Client: The target is a bacterial DUF2591 domain-containing protein.

Target sequence: MPWTIENALNDDAIERTEETPTGYSFWLKGIPTEIRVVLAVNPTNCGFNFYLSHYIHTPTQAGKYCPSRPWGDYEAYALHLAVTAITQHYKEAITAGHKPNENWLIANQNSI

Starting minibinder: GDKEFETLIEDFLFVEFQFEYVIKHHGNLSLEVLRVFRRQFRRIKRALSKYRDDDSEAVQIIFRRIDRLLRQIARYERRAKREEKRRKRKQ

Computed backbone of the complex, before any changes:
């Protein structure tokens, strides 16, 4: 099934979402930090780049995660990739028994 | 707030620049791309409406530019729909 905006944001780790002019914001359960996703048309191939306001570094990660493919062929897929770049690691930490911690989210210096 | 207003202005300029760049370098835009730009311009206009009384001249200028861009997007959408229909008949 192809991704939609609705199902890309329908992730068990997400407590709340909001629309923004250039994308979406979401909040992880137990963490008050707003995570912003900007979705921008890729000028080379007319797909969609995503830009995240934060990256995640939890106790179960050896180092910070940097997406190897910060773009998708269509908007909802790019959003899905942006969301899972955060929620995948959040979920691994929760499953390992760690409590949500605001310090897991580190602001990107070059975020839009 | 003052920061929110500045952010919305920056958002508008960013989206306008992207749209102008894309239409200049890509003659045949997909319906998805056009619909995303339309949505982004509409969201910016909606968010700016609460500043209409405080910064009315700047907001009115941006609203006029957005309305022009939305008409332009509508024209490109009609072209894209006609081209898609023509391709389906040839298949």
């Amino acid at each position: 099934m192809p991704w939609t905006i609705e199902n890309a944001l329908n992730d068990d780790a997400i407590e709340r979402t909001e629309e923004t002019p250039t994308g979406y914001s979401f909040w992880l359960k137990g963490i008050p930090t707003e995570i912003r996703v900007v979705l921008a048309v890729n000028p080379t191939n007319c797909g969609f780049n995503f830009y995240l306001s934060h990256y995640i570094h939890t106790p179960t990660q050896a180092g910070k995660y940097c997406p190897s493919r910060p773009w998708g062929d269509y908007e909802a897929y790019a959003l899905h990739l942006a969301v899972t770049a955060i929620t995948q690691h959040y979920k691994e930490a929760i499953t390992a028994g760690h409590k949500p911690n605001e310090n897991w989210l580190i602001a990107n210096q070059n975020s839009i | 707030g003052d920061k929110e207003f500045e952010t919305l202005i920056e958002d508008f300029l960013f989206v306008e620049f992207q749209f102008e760049y894309v239409i200049k370098h890509h003659g045949n835009l997909s319906l998805e791309v056009l619909r995303v730009f339309r949505r982004q311009f509409r969201r910016i206009k909606r968010a700016l409406s609460k500043y209409r009384d405080d910064d009315s001249e700047a907001v009115q200028i941006i609203f006029r530019r957005i309305d022009r861009l939305l008409r332009q997007i509508a024209r490109y959408e009609r072209r894209a729909k006609r081209e898609e229909k023509r391709r389906k008949r040839k298949q």

Consultant: All structures and binding effects here come from computed predictions, not laboratory measurements.

Client: The first trial makes Y21L and R43E in the binder. Y21, in helix 1, rests on target P43. R43, in helix 2, touches target P21, forms a salt bridge with E19 and hydrogen-bonds to the T20 backbone. Does the binder bind better?

Consultant: No, it is predicted to bind far worse, so the starting design remains our template, the best so far. L21 still meets target P43, but E43 loses those polar bonds and brings a negative charge near target E19. That repulsion is a plausible cause, though neither substitution is tested alone.

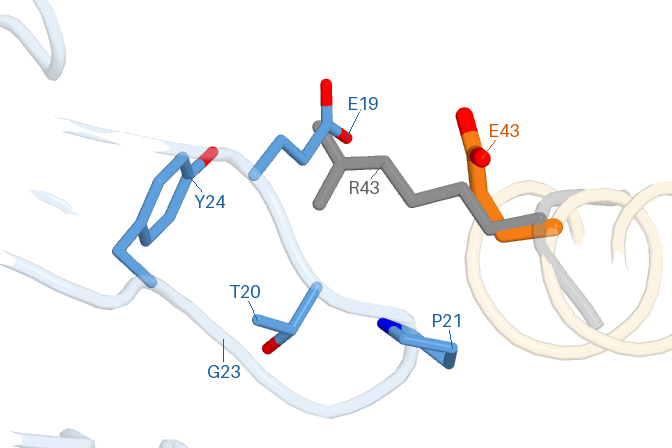
R43E near target E19, T20 and P21, with the old side chain gray, the new one orange and target residues blue. The close-ups each come from a single predicted structure, whose polar contacts are dashed; the text counts only contacts that most of the models share.

Client: Binder D11, in helix 1, touches target T22. Is binding preserved with D11E?

Consultant: Yes, essentially preserved in the prediction. The longer side chain reaches target P21 and hydrogen-bonds to T22, but brings no clear benefit, so D11 stays.

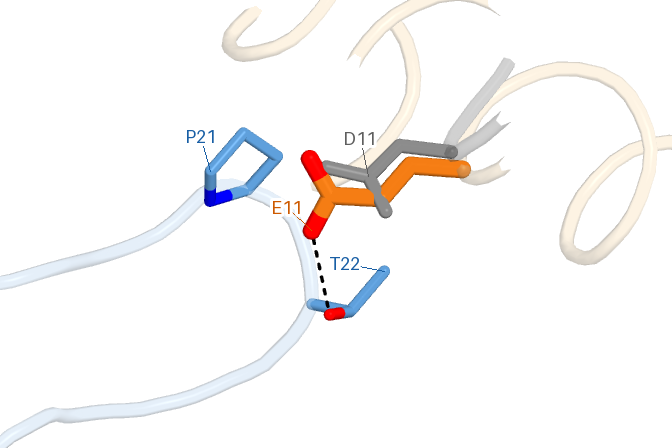
D11E beside target P21 and T22.

Client: In binder helix 2, E32 lies against target F48 and Y74 and hydrogen-bonds to the E75 backbone, while R39 forms a salt bridge with E75. How would you classify E32Q with R39P?

Consultant: Strongly detrimental to predicted affinity. No reliable bound arrangement emerges. Proline cannot form the salt bridge and tends to disrupt helices, making it the likelier culprit, though Q32 may contribute.

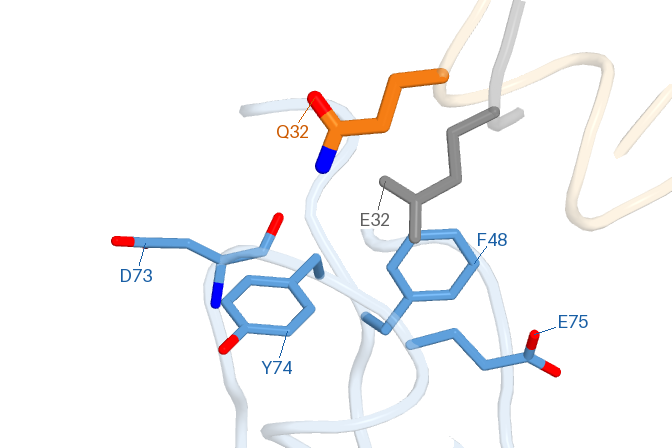
E32Q near target F48, Y74 and E75, with the variant overlaid on the template's pose.

Client: Binder F14 touches target A40, Q18 hydrogen-bonds to the target's V41 backbone, and F37, in helix 2, leans on V41. Do F14H, Q18E and F37Y together bind more strongly than the template?

Consultant: No, modelled binding weakens. Y37 keeps its contact, but H14 has no lasting partner and E18 only grazes target A40 and V41. Losing a hydrophobic contact and an amide that can donate a hydrogen bond may both matter.

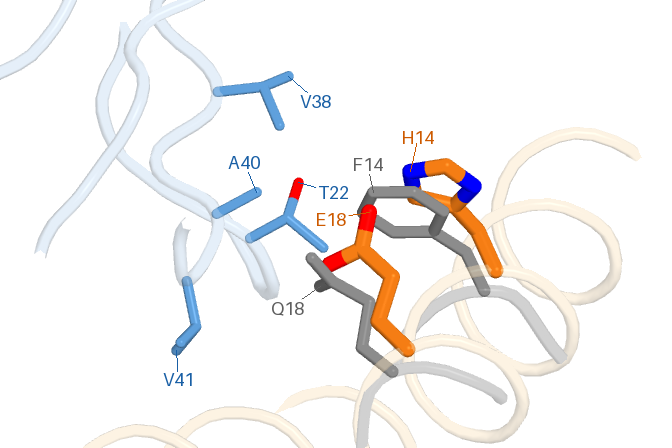
Q18E and F14H near target T22, V38, A40 and V41.

Client: Should I expect a boost from E32H alone, where the binder meets target F48, Y74 and E75?

Consultant: Yes, a boost is predicted, and this becomes the template. H32 keeps the same partners, and binder V33 now reaches target F48. A ring may suit this aromatic patch better than an acid close to target E75.

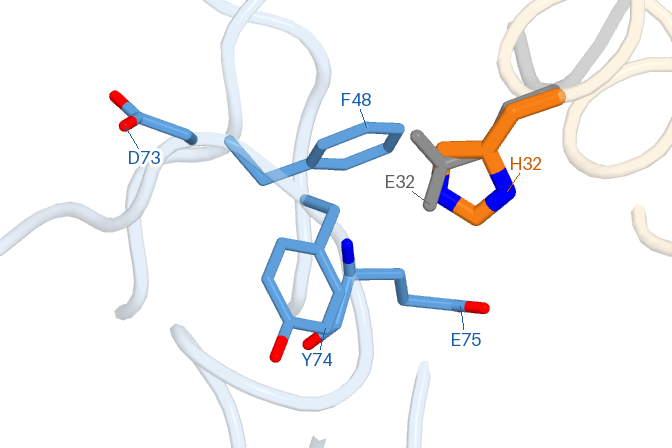
E32H beside target F48, Y74 and E75.

Client: Binder V36, in helix 2, nestles against target F48 and E75, and R39 pairs with E75. What is the effect of V36I with R39E?

Consultant: Negative, and heavily so in the prediction. The binder shifts: I36 meets target V41 instead, E39 has no stable partner, and contacts with target P43 and C46 are lost. Reversing the charge facing E75 probably hurts, although the added bulk could too.

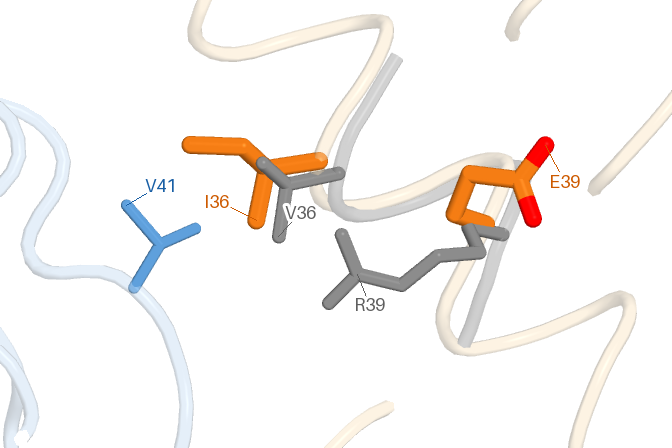
V36I and R39E with target V41, the old binder superimposed on the new pose.

Client: Does the binder do better with just V36Y, at that same spot against target F48 and E75?

Consultant: No, the computed result is far worse, with no trustworthy placement on the target. The space that holds valine is probably too tight for tyrosine.

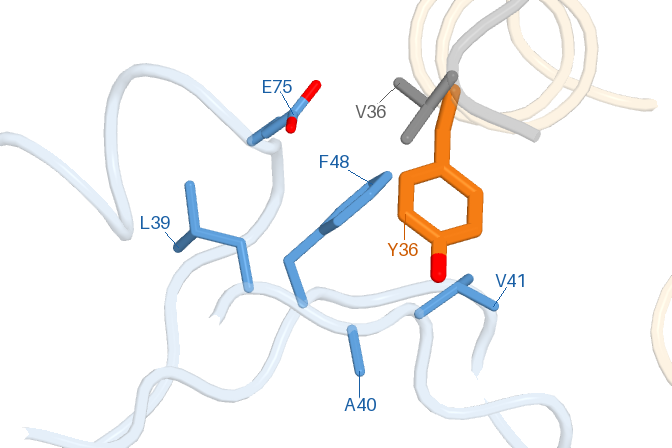
V36Y near target L39, V41, F48 and E75.

Client: Binder Q60, in helix 3, makes no consistent contact with the target. Does binding survive Q60S?

Consultant: Yes, predicted binding is about the same. Serine also stays clear of the target, which likely explains it. The template stands.

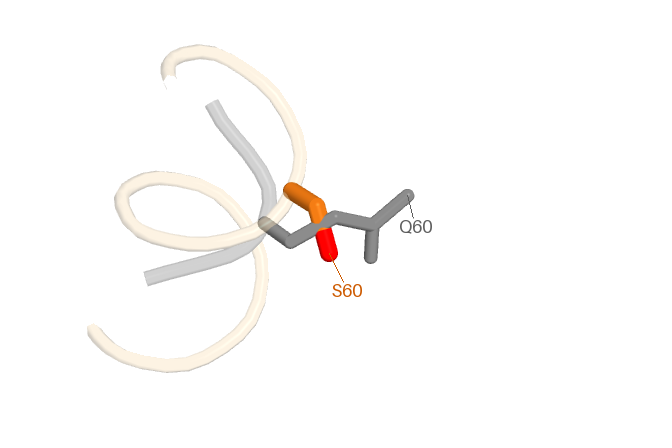
Q60S, with no target residue close enough to draw.

Client: Binder T7, in helix 1, has no regular partner. Q40, in helix 2, hydrogen-bonds to the target's L39 backbone, and R43 engages target E19, T20 and P21. Are T7R, Q40R and R43L together enhancing, neutral or detrimental?

Consultant: Enhancing, by prediction, and all three enter the template. R40 keeps the backbone bond, reaches target P21 and T22, and adds a salt bridge to E75. L43 lies along target E19, T20 and P21, so the old salt bridge there appears dispensable. R7 sits near target R36, a like charge. The helix 2 changes seem the likelier source of the gain, but their shares are unknown.

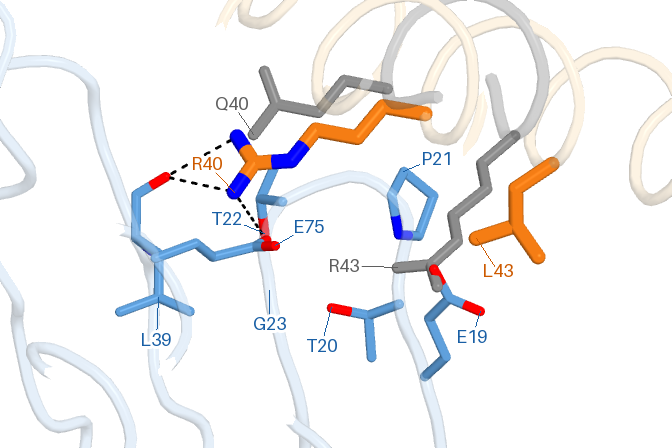
R43L and Q40R among target E19, T20, P21, T22, L39 and E75.

Client: Binder R7 is near target R36, F14 now covers target T22 and V38, and R40 holds target L39 and E75. Do R7Y, F14V and R40M strengthen binding?

Consultant: No, predicted binding weakens sharply, and no dependable complex forms. Methionine cannot make arginine's polar bonds, and valine offers less surface than phenylalanine. Either could be responsible, as could Y7.

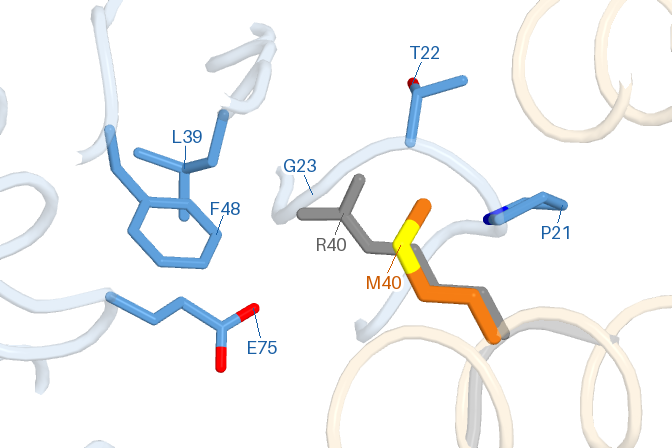
R40M near target P21, T22, L39 and E75, with the variant placed on the template's pose.

Client: Binder Q18 touches target A40 and bonds to the V41 backbone, while Y21 rests on target P43. Should I expect Q18N with Y21L to help?

Consultant: Yes, a gain is expected, and both are carried forward. N18 keeps the hydrogen bond and presses against target V41, L21 still meets P43, and binder F14 regains target A40. Smaller side chains may let helix 1 settle more snugly. Y21L also appears in the first trial, which points further toward R43E as the problem there.

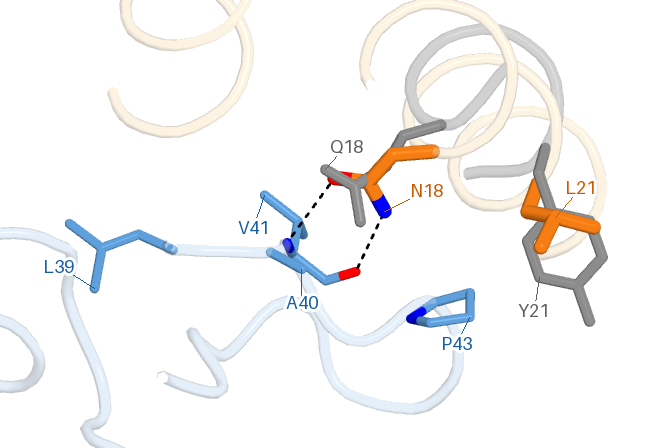
Q18N and Y21L alongside target A40, V41 and P43.

Client: Binder D11 now touches target P21 and T22, while R42 and R52, in helix 2, have no firm target contacts. What is the effect of D11E, R42K and R52E?

Consultant: Neutral, as modelled, so the template is unchanged. E11 again bonds to target T22, and binder R7 pairs with target E34, apparently to little effect. K42 and E52 remain uninvolved.

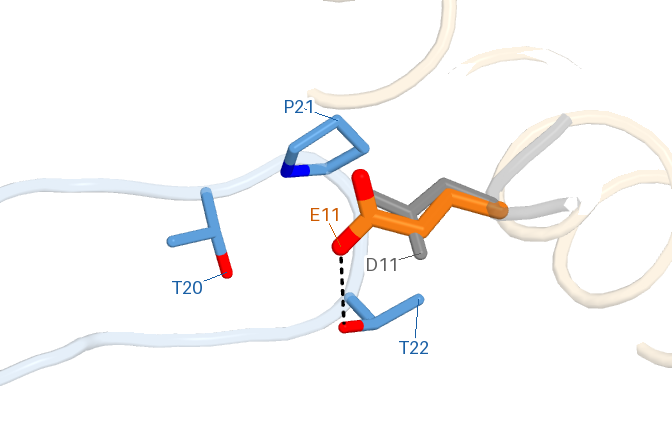
D11E near target T20, P21 and T22.

Client: Binder H26, in the loop after helix 1, touches target C46 and hydrogen-bonds to the P43 backbone. S30, in that loop, and R46, in helix 2, lack stable partners. Is binding better with H26N, S30P and R46K?

Consultant: No, it is predicted to be about the same, and none is kept. N26 retains the backbone bond, P30 takes over against target C46, and K46 stays free. Binder H32 loses its contacts, yet no clear penalty follows.

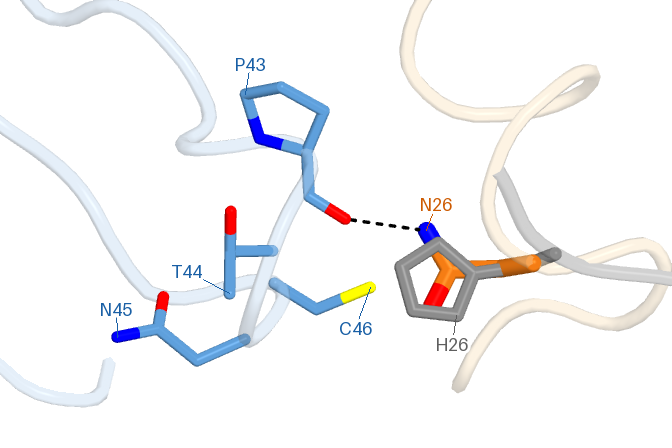
H26N beside target P43, T44, N45 and C46.

Client: Binder V33, in helix 2, sits against target V41 and F48. Is binding preserved with V33F?

Consultant: No, predicted binding is reduced, so valine stays. F33 keeps both partners and adds target C46, so the contacts alone don't explain the loss. Crowding is one possibility.

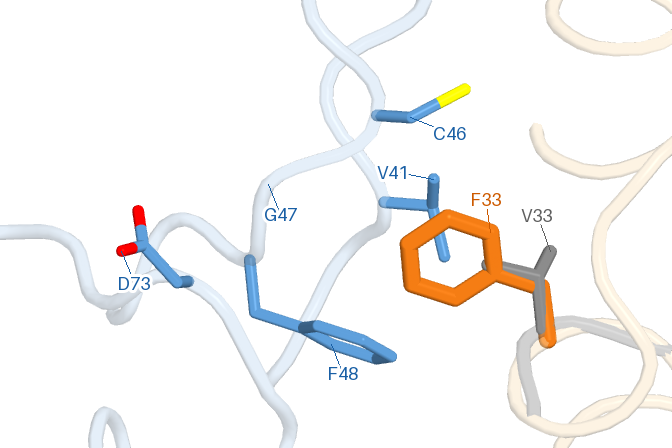
V33F among target V41, C46 and F48.

Client: Binder H32 lies against target F48 and Y74 and bonds to the E75 backbone. How would you classify the reversal, H32E?

Consultant: Neutral for computed affinity, and H32 is retained. E32 keeps the backbone bond but leaves the aromatic patch. Histidine's earlier advantage therefore seems to depend on the rest of the binder.

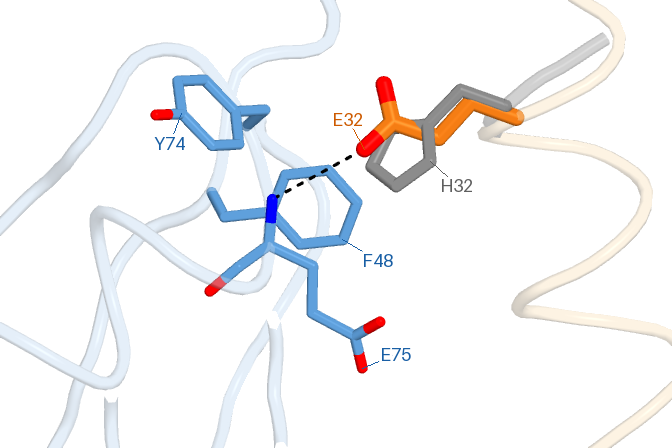
H32E near target F48, Y74 and E75.

Client: Binder D11 touches target P21 and T22, while K24, in helix 1, and R42 make no sustained contact. Do D11E, K24A and R42K outdo the template?

Consultant: No, predicted binding matches it. E11 once more bonds to target T22 without evident reward, and A24 and K42 stay off the target.

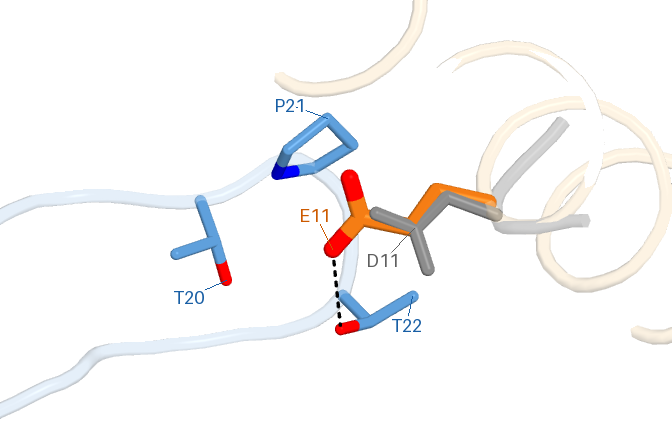
D11E next to target T20, P21 and T22.

Client: Which design is best overall?

Consultant: The template carrying T7R, Q18N, Y21L, E32H, Q40R and R43L. It is predicted to bind far better than the starting design, with a confidently modelled interface.

Final sequence: GDKEFERLIEDFLFVEFNFELVIKHHGNLSLHVLRVFRRRFRLIKRALSKYRDDDSEAVQIIFRRIDRLLRQIARYERRAKREEKRRKRKQ

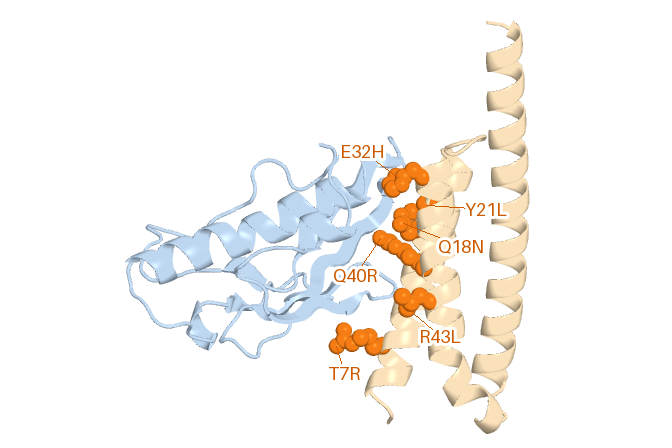
The final complex, with the target pale blue, the binder pale orange and side chains that differ from the start as orange spheres.

Client: What does this target want from a binder?

Consultant: The predictions favor an interface carried by helices 1 and 2. On helix 1, they favor phenylalanine at 14 over target T22, V38 and A40, an amide at 18 bonding to the V41 backbone, and leucine at 21 against P43. In the loop, histidine or asparagine at 26 can bond to the target's P43 backbone.

On helix 2, they favor compact valines at 33 and 36 against target V41 and F48, arginines at 39 and 40 facing E75, and leucine at 43 along E19 to P21. Histidine at 32 helps in one setting only. Several of these preferences rest on combined substitutions.

Avoid aromatic bulk at binder positions 33 and 36 and, more tentatively, acids at 18, 39 and 43 or proline within helix 2. Extra contacts alone are no guarantee of better predicted binding.